Engineer: The target is a bacterial D-lyxose/D-mannose family sugar isomerase: MIRRREWKKACDWAWNFVKESGFIVKNKEIDSIEIADLGLNEFNITGLHILSLFSTEWVGAKLLILKPNQFFPEHKHPPLEKEKFPGKTEVIRGQWGEFHLVVPGNITCNPKSNPPLHRKKYIDIWHEIVIHPGDQYIISPNTWHWFQAGPEGAIVWSISSKLTDAEDKFKDPQVKRKTVIVDDYSD

The starting design is a 64-residue minibinder: MEDIREMDDDELEELRERMARAPDRAARAGDVERGLALAVEFLTGFSRAKTPEDLRELAERLEQ

Co-folded model of the target and the binder:
Amino acid sequence: MIRRREWKKACDWAWNFVKESGFIVKNKEIDSIEIADLGLNEFNITGLHILSLFSTEWVGAKLLILKPNQFFPEHKHPPLEKEKFPGKTEVIRGQWGEFHLVVPGNITCNPKSNPPLHRKKYIDIWHEIVIHPGDQYIISPNTWHWFQAGPEGAIVWSISSKLTDAEDKFKDPQVKRKTVIVDDYSD
Amino acid sequence: MEDIREMDDDELEELRERMARAPDRAARAGDVERGLALAVEFLTGFSRAKTPEDLRELAERLEQ
């Protein structure tokens, strides 16, 4: 869960970061910012800001927005058997800063990513792809991945087939993908 | 010269909806790869636009 004041601060930060990066946004889109605190009570270290750009029945696009060194845990976009859907295909394309995408493959010798030490027990892939502005990578359905922003933060596009974020599967069983906002006046 | 950041919110929203139709239609027809490529073209042109007219021209191109 996340306190309303912390949630509001995260939304305002992400909004200003996107605007300063030069990405064109409409004023109403500030209300479309999602904060994924993952239920881990360390949003500024482990978490994600998301700005939805559009979502149709067949294609979705959003910005993934990260504070300096912010980490997002290992997860995948699994098949949905009832719908005979193979899982979300996701195109990651750099907009601003460095985005360190980690996928299965040969272990990267000297990675730029440095995930929080207490999160490493839920990481078992270490092939790092550094995404600079304009670089692009396609994540196939049902593929484990994680990411971390570089030291100045990062903004990437996430363009995908059918959006299925609620169906994401995480290595860390503590992760709660749905954000719960709590009032500030309680302890 | 028009500043894209001062663009009317309703016009910007309409243009984004127009630009999303082509990738959606292609993906709906089963051509997921083409749908995603059109969405990349949409966002690439969107990020490079300097004036509202650039966005209007992008929307027209995607509709053809």

How does it sit?

Analyst: All structures and binding effects here are computed estimates that await experimental confirmation. Two binder helices lie across target strands and loops. On helix 1, E13 and R16 form salt bridges with target K26 and E29, while D24, A27 and R28 gather around target W58. On helix 2, L36, V40 and L43 cover the strands around target I159, and F46 meets target I24.

Engineer: Does A39K improve binding over the starting design?

Analyst: No, predicted binding declines sharply. A39, on helix 2, grazes target F54, V59 and I159, and with lysine no reliable pose emerges. A long, charged side chain probably fits poorly in that hydrophobic space.

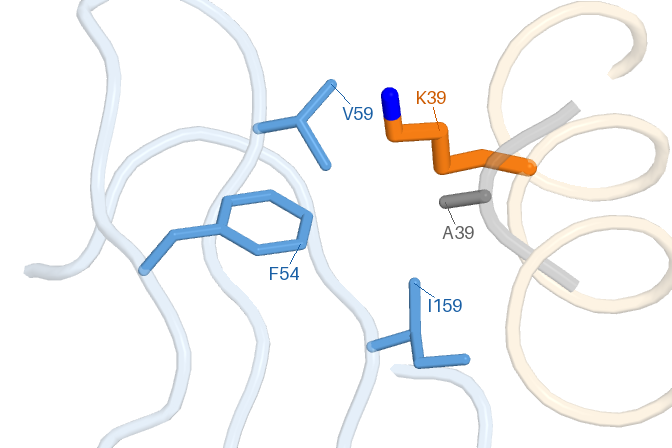
A39K beside target F54, V59 and I159, with the old side chain gray, the new one orange and target residues blue. Throughout, dashed lines are the polar contacts of just the one model drawn; the text goes by what most predictions agree on, which may be fewer bonds.

Engineer: Do A20R, A39K and F42L together improve recognition?

Analyst: No, predicted recognition is far worse. All three original residues touch target F54, and the candidate has no dependable pose. A39K is damaging alone, so the other changes cannot be judged.

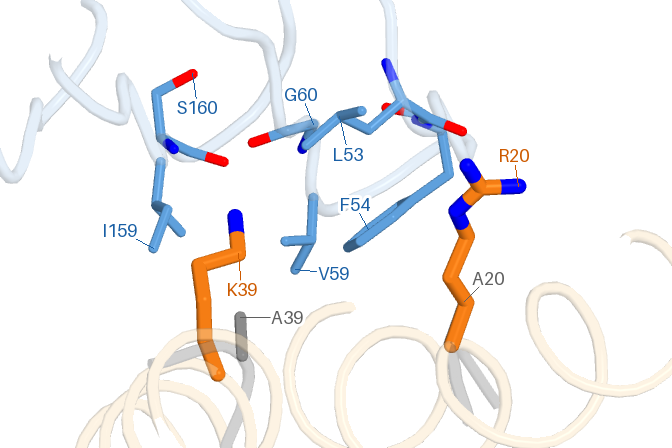
A39K and A20R overlaid on the earlier pose, near target F54, V59 and I159.

Engineer: Does a candidate with R28V, F42M and L43Y gain or lose affinity?

Analyst: It loses predicted affinity. Originally R28 lies against target W58, F42 against target F54, and L43 against target L53, W157 and I159. The new placement is uncertain, and no single change can be blamed.

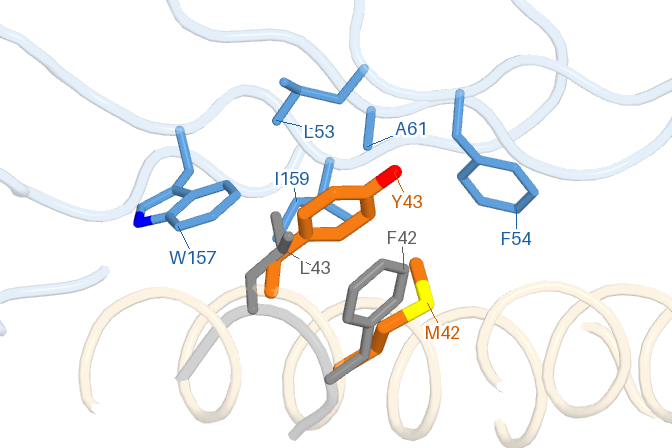
L43Y and F42M near target L53, F54, W157 and I159.

Engineer: Is binding improved by A20R, L36H and S47R?

Analyst: No, modelled binding falls steeply, with no clear pose. A20 rests on target F54, L36 reaches target V91 and I159, and S47 skims target Q95 and W157. Added bulk and polarity may disturb this packing, but the effects are inseparable.

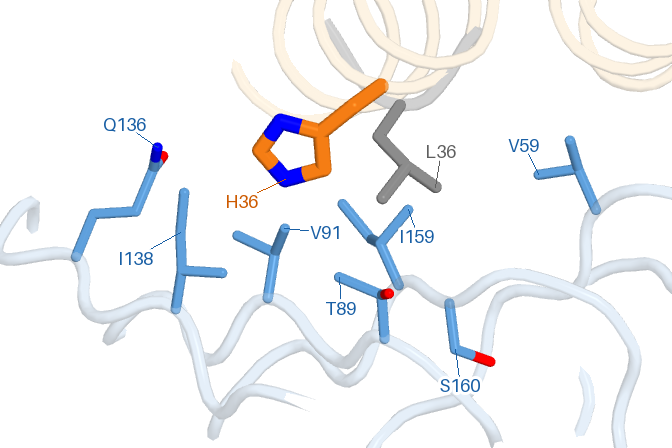
L36H overlaid on the earlier pose, near target T89, V91 and I159.

Engineer: Do D10E, A20S and L36Y confer better recognition?

Analyst: No, computed recognition worsens greatly. D10 only brushes target K28, whereas A20 and L36 supply nonpolar packing that serine and tyrosine might upset. Without a trustworthy pose, the cause stays open.

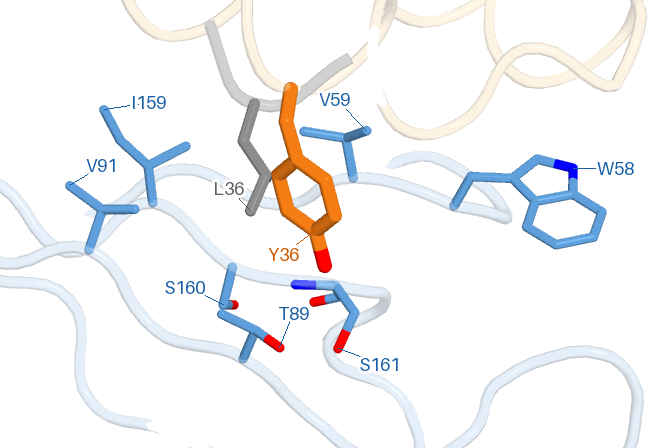
L36Y near target T89, V91, I159 and S160.

Engineer: Does A49M gain or lose affinity?

Analyst: It is predicted to lose affinity. A49 sits in a binder loop, just reaching target I24, and methionine leaves the pose unresolved. That faint contact does not explain the loss.

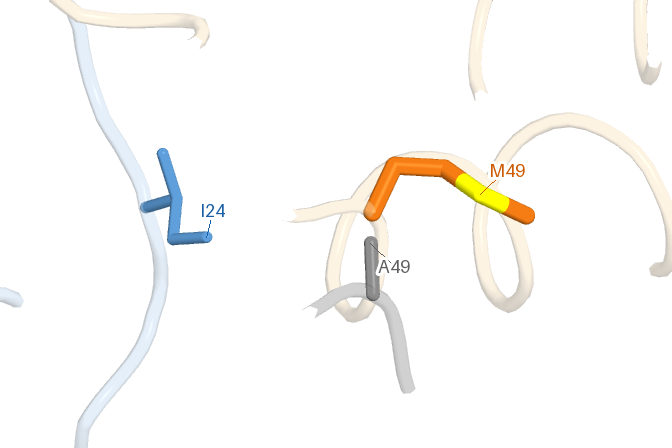
A49M beside target I24.

Engineer: Does R28Y bind better than the current lead?

Analyst: No, predicted binding drops heavily. R28, on helix 1, leans on target W58, while the tyrosine candidate cannot be placed reliably. Arginine's flexible, positive side chain may suit the tryptophan ring better.

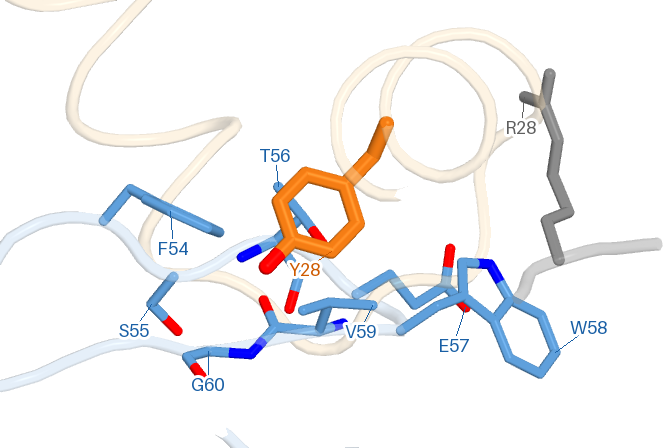
R28Y overlaid on the earlier pose, near target T56, E57 and W58.

Engineer: Do V32P, F42L and A49W improve recognition?

Analyst: No, expected recognition is much worse, with no settled pose. V32 and A49 lightly touch target S161 and I24 respectively, and F42 meets target F54. Proline could distort helix 2 or tryptophan could crowd the loop, but no change is isolated.

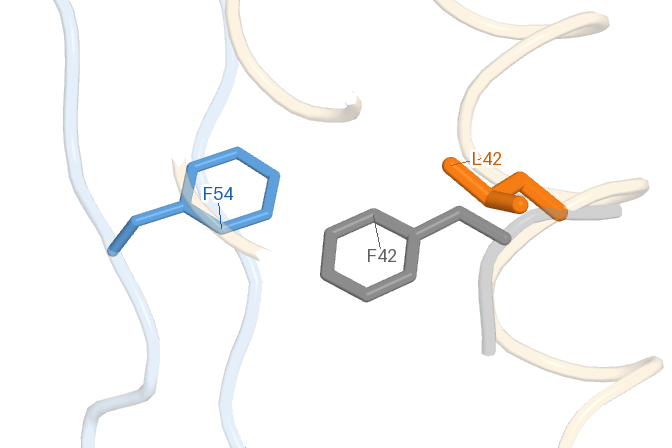
F42L beside target F54.

Engineer: Does L36T alone gain or lose affinity?

Analyst: It loses computed affinity. On helix 2, leucine nestles against target T89, V91, I159 and S160, whereas threonine yields no convincing pose. Together with the histidine and tyrosine candidates, this suggests a preference for leucine's nonpolar shape.

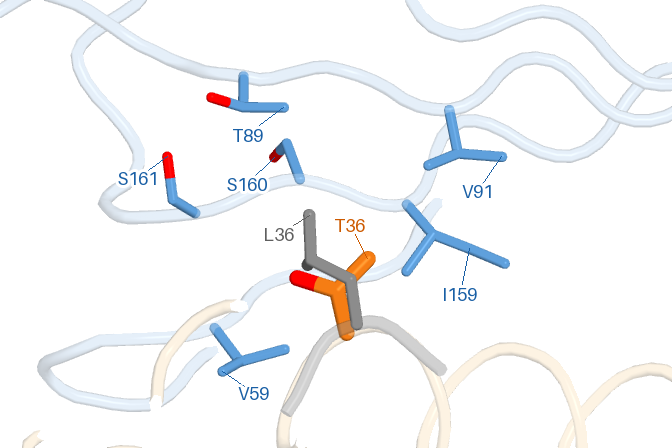
L36T near target T89, V91, I159 and S160.

Engineer: Does F46Y improve binding?

Analyst: Yes, predicted binding improves greatly, making this the current lead. The helix 2 ring keeps its contact with target I24, adds target F23 and hydrogen-bonds to the target I24 backbone. The new hydroxyl plausibly anchors that loop. Binder D9 and R16 also gain hydrogen bonds to the backbone of target K28 and I24.

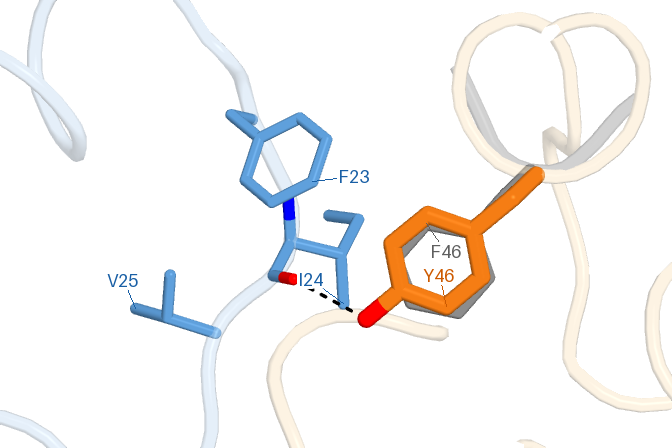
F46Y beside target F23, I24 and V25.

Engineer: Does Y46R confer better recognition?

Analyst: No, modelled recognition is far worse, and the pose becomes uncertain. Arginine can donate hydrogen bonds, but probably cannot reproduce the ring's fit against target F23 and I24. Y46 stays.

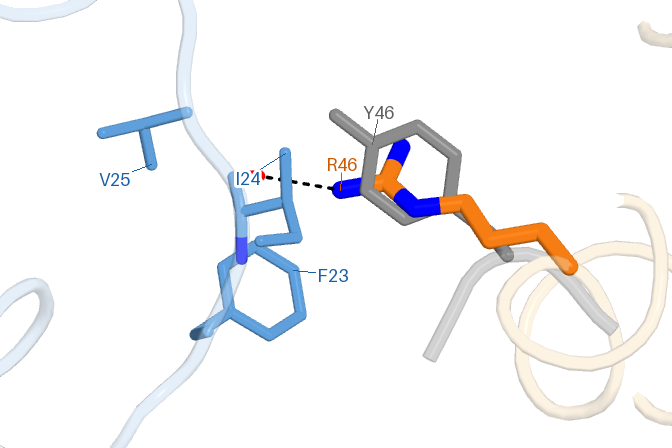
Y46R beside target F23, I24 and V25.

Engineer: Does R16H gain or lose affinity?

Analyst: It loses a great deal of predicted affinity. From helix 1, arginine bridges to target E29 and bonds to the target I24 backbone, despite the nearby positive charge of target K26. Histidine, apparently too short, scarcely reaches target E29 and L53. Binder D9 gains a salt bridge to target K26 but lets go of target N27.

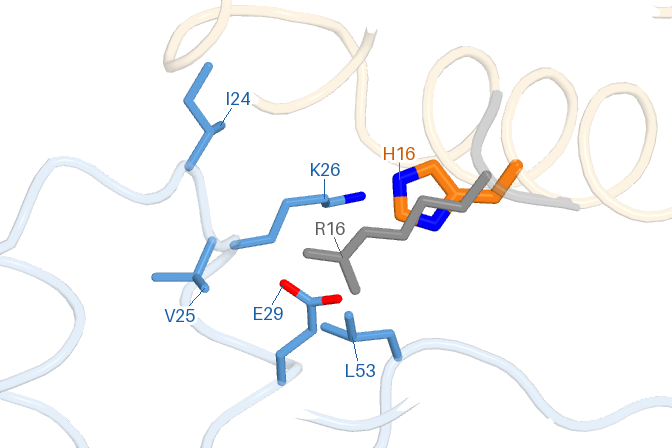
R16H near target I24, K26, E29 and L53.

Engineer: Does L43A bind better than the current lead?

Analyst: Yes, computed binding improves, so L43A joins F46Y. Alanine keeps the contact with target W157 and gives up target I159. Binder R16 and F42 now reach target L53, although D24 loses its hold on target W58. A smaller side chain may let helix 2 settle more comfortably on the strands.

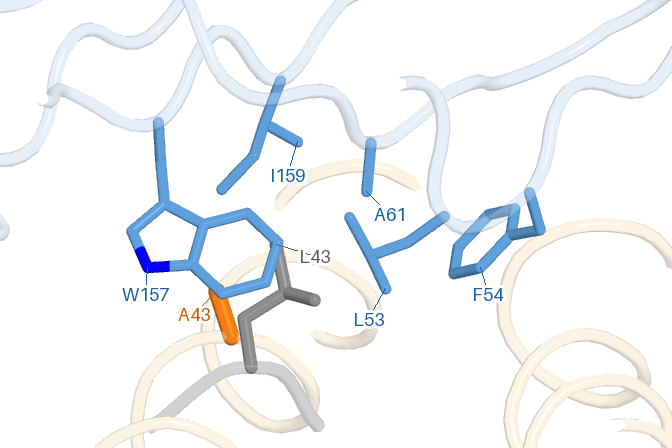
L43A near target L53, W157 and I159.

Engineer: Does A43F improve recognition?

Analyst: No, predicted recognition worsens sharply, so A43 stays. Besides target W157, phenylalanine touches target L53, F54, A61 and I159, but binder R16 and F42 both lose target L53. The ring seems to make its contacts at its neighbours' expense.

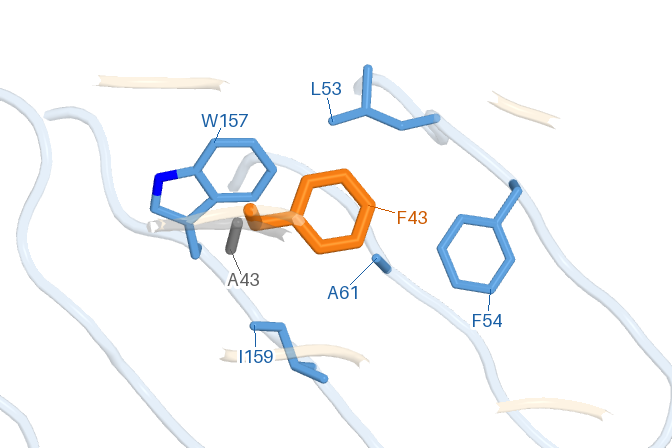
A43F among target L53, F54, A61, W157 and I159.

Engineer: Do I4A, F42V and S47P together gain or lose affinity?

Analyst: They gain modelled affinity, and all three carry forward. In its loop, A4 still meets target I24. On helix 2, V42 keeps target F54 but sheds target L53, A61 and W157. P47 trades serine's hydrogen bonds to target Q95 and W157 for packing against both and against target F23. The binder's A43 backbone also gains a hydrogen bond to target W157. The fit may be closer, but no one change earns the credit.

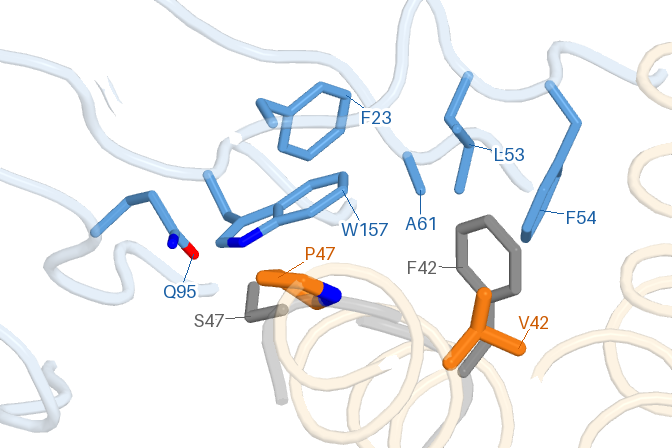
S47P and F42V near target F23, F54, Q95 and W157.

Engineer: Does T44W improve binding?

Analyst: No, predicted binding is on a par, and T44 stays. This helix 2 threonine hydrogen-bonds to target R93, which tryptophan only grazes. The A43 backbone bond also goes, perhaps offset by new packing on target I24 and K26 and less repulsion between binder R48 and target R93.

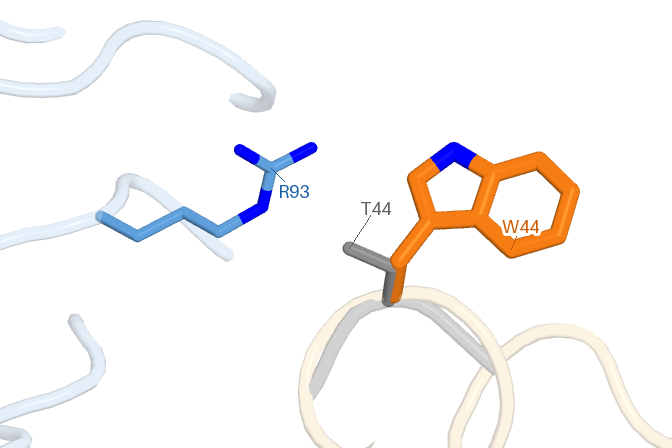
T44W beside target R93.

Engineer: Does R16L confer better recognition?

Analyst: No, expected recognition worsens, so R16 stays. Leucine keeps the contact with target L53 but loses the bonds to target E29 and I24, and binder E13 loses its salt bridge to target K26. As with histidine, arginine's long, charged reach appears to be missed.

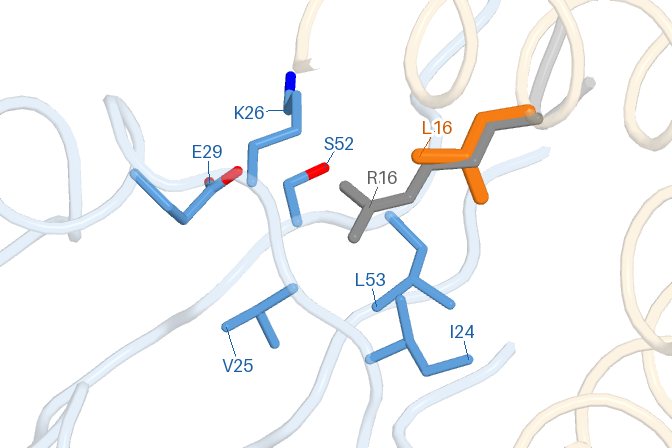
R16L near target I24, K26, E29 and L53.

Engineer: Which design comes out best overall?

Analyst: The one carrying I4A, F42V, L43A, F46Y and S47P, predicted to bind far better than the start, with a confidently modelled interface: MEDAREMDDDELEELRERMARAPDRAARAGDVERGLALAVEVATGYPRAKTPEDLRELAERLEQ

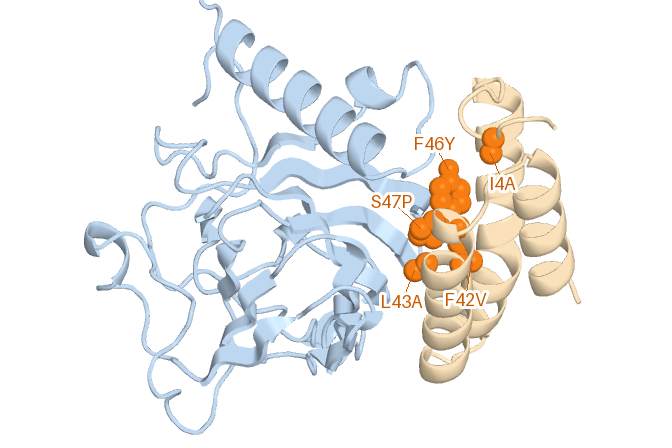
The whole final complex, with the target pale blue, the binder pale orange and side chains that differ from the start as orange spheres.

Engineer: What does this target want from a binder?

Analyst: The predictions favor tyrosine at binder position 46 and arginine at 16. Both hydrogen-bond to the target I24 backbone, with the ring against target F23 and the charge paired with target E29. They also favor leucine at 36 against target I159, arginine at 28 against target W58, and small alanines at 39 and 43 facing the strands. Binder A4, V42 and P47 are supported only as a group, while position 44 tolerates tryptophan without benefit.

They argue against lysine at 39, a large ring at 43, tyrosine at 28, methionine at 49, a more polar residue at 36, a shorter one at 16 and loss of the ring at 46. As position 43 suggests, extra contacts from one side chain may not help if its neighbours lose theirs.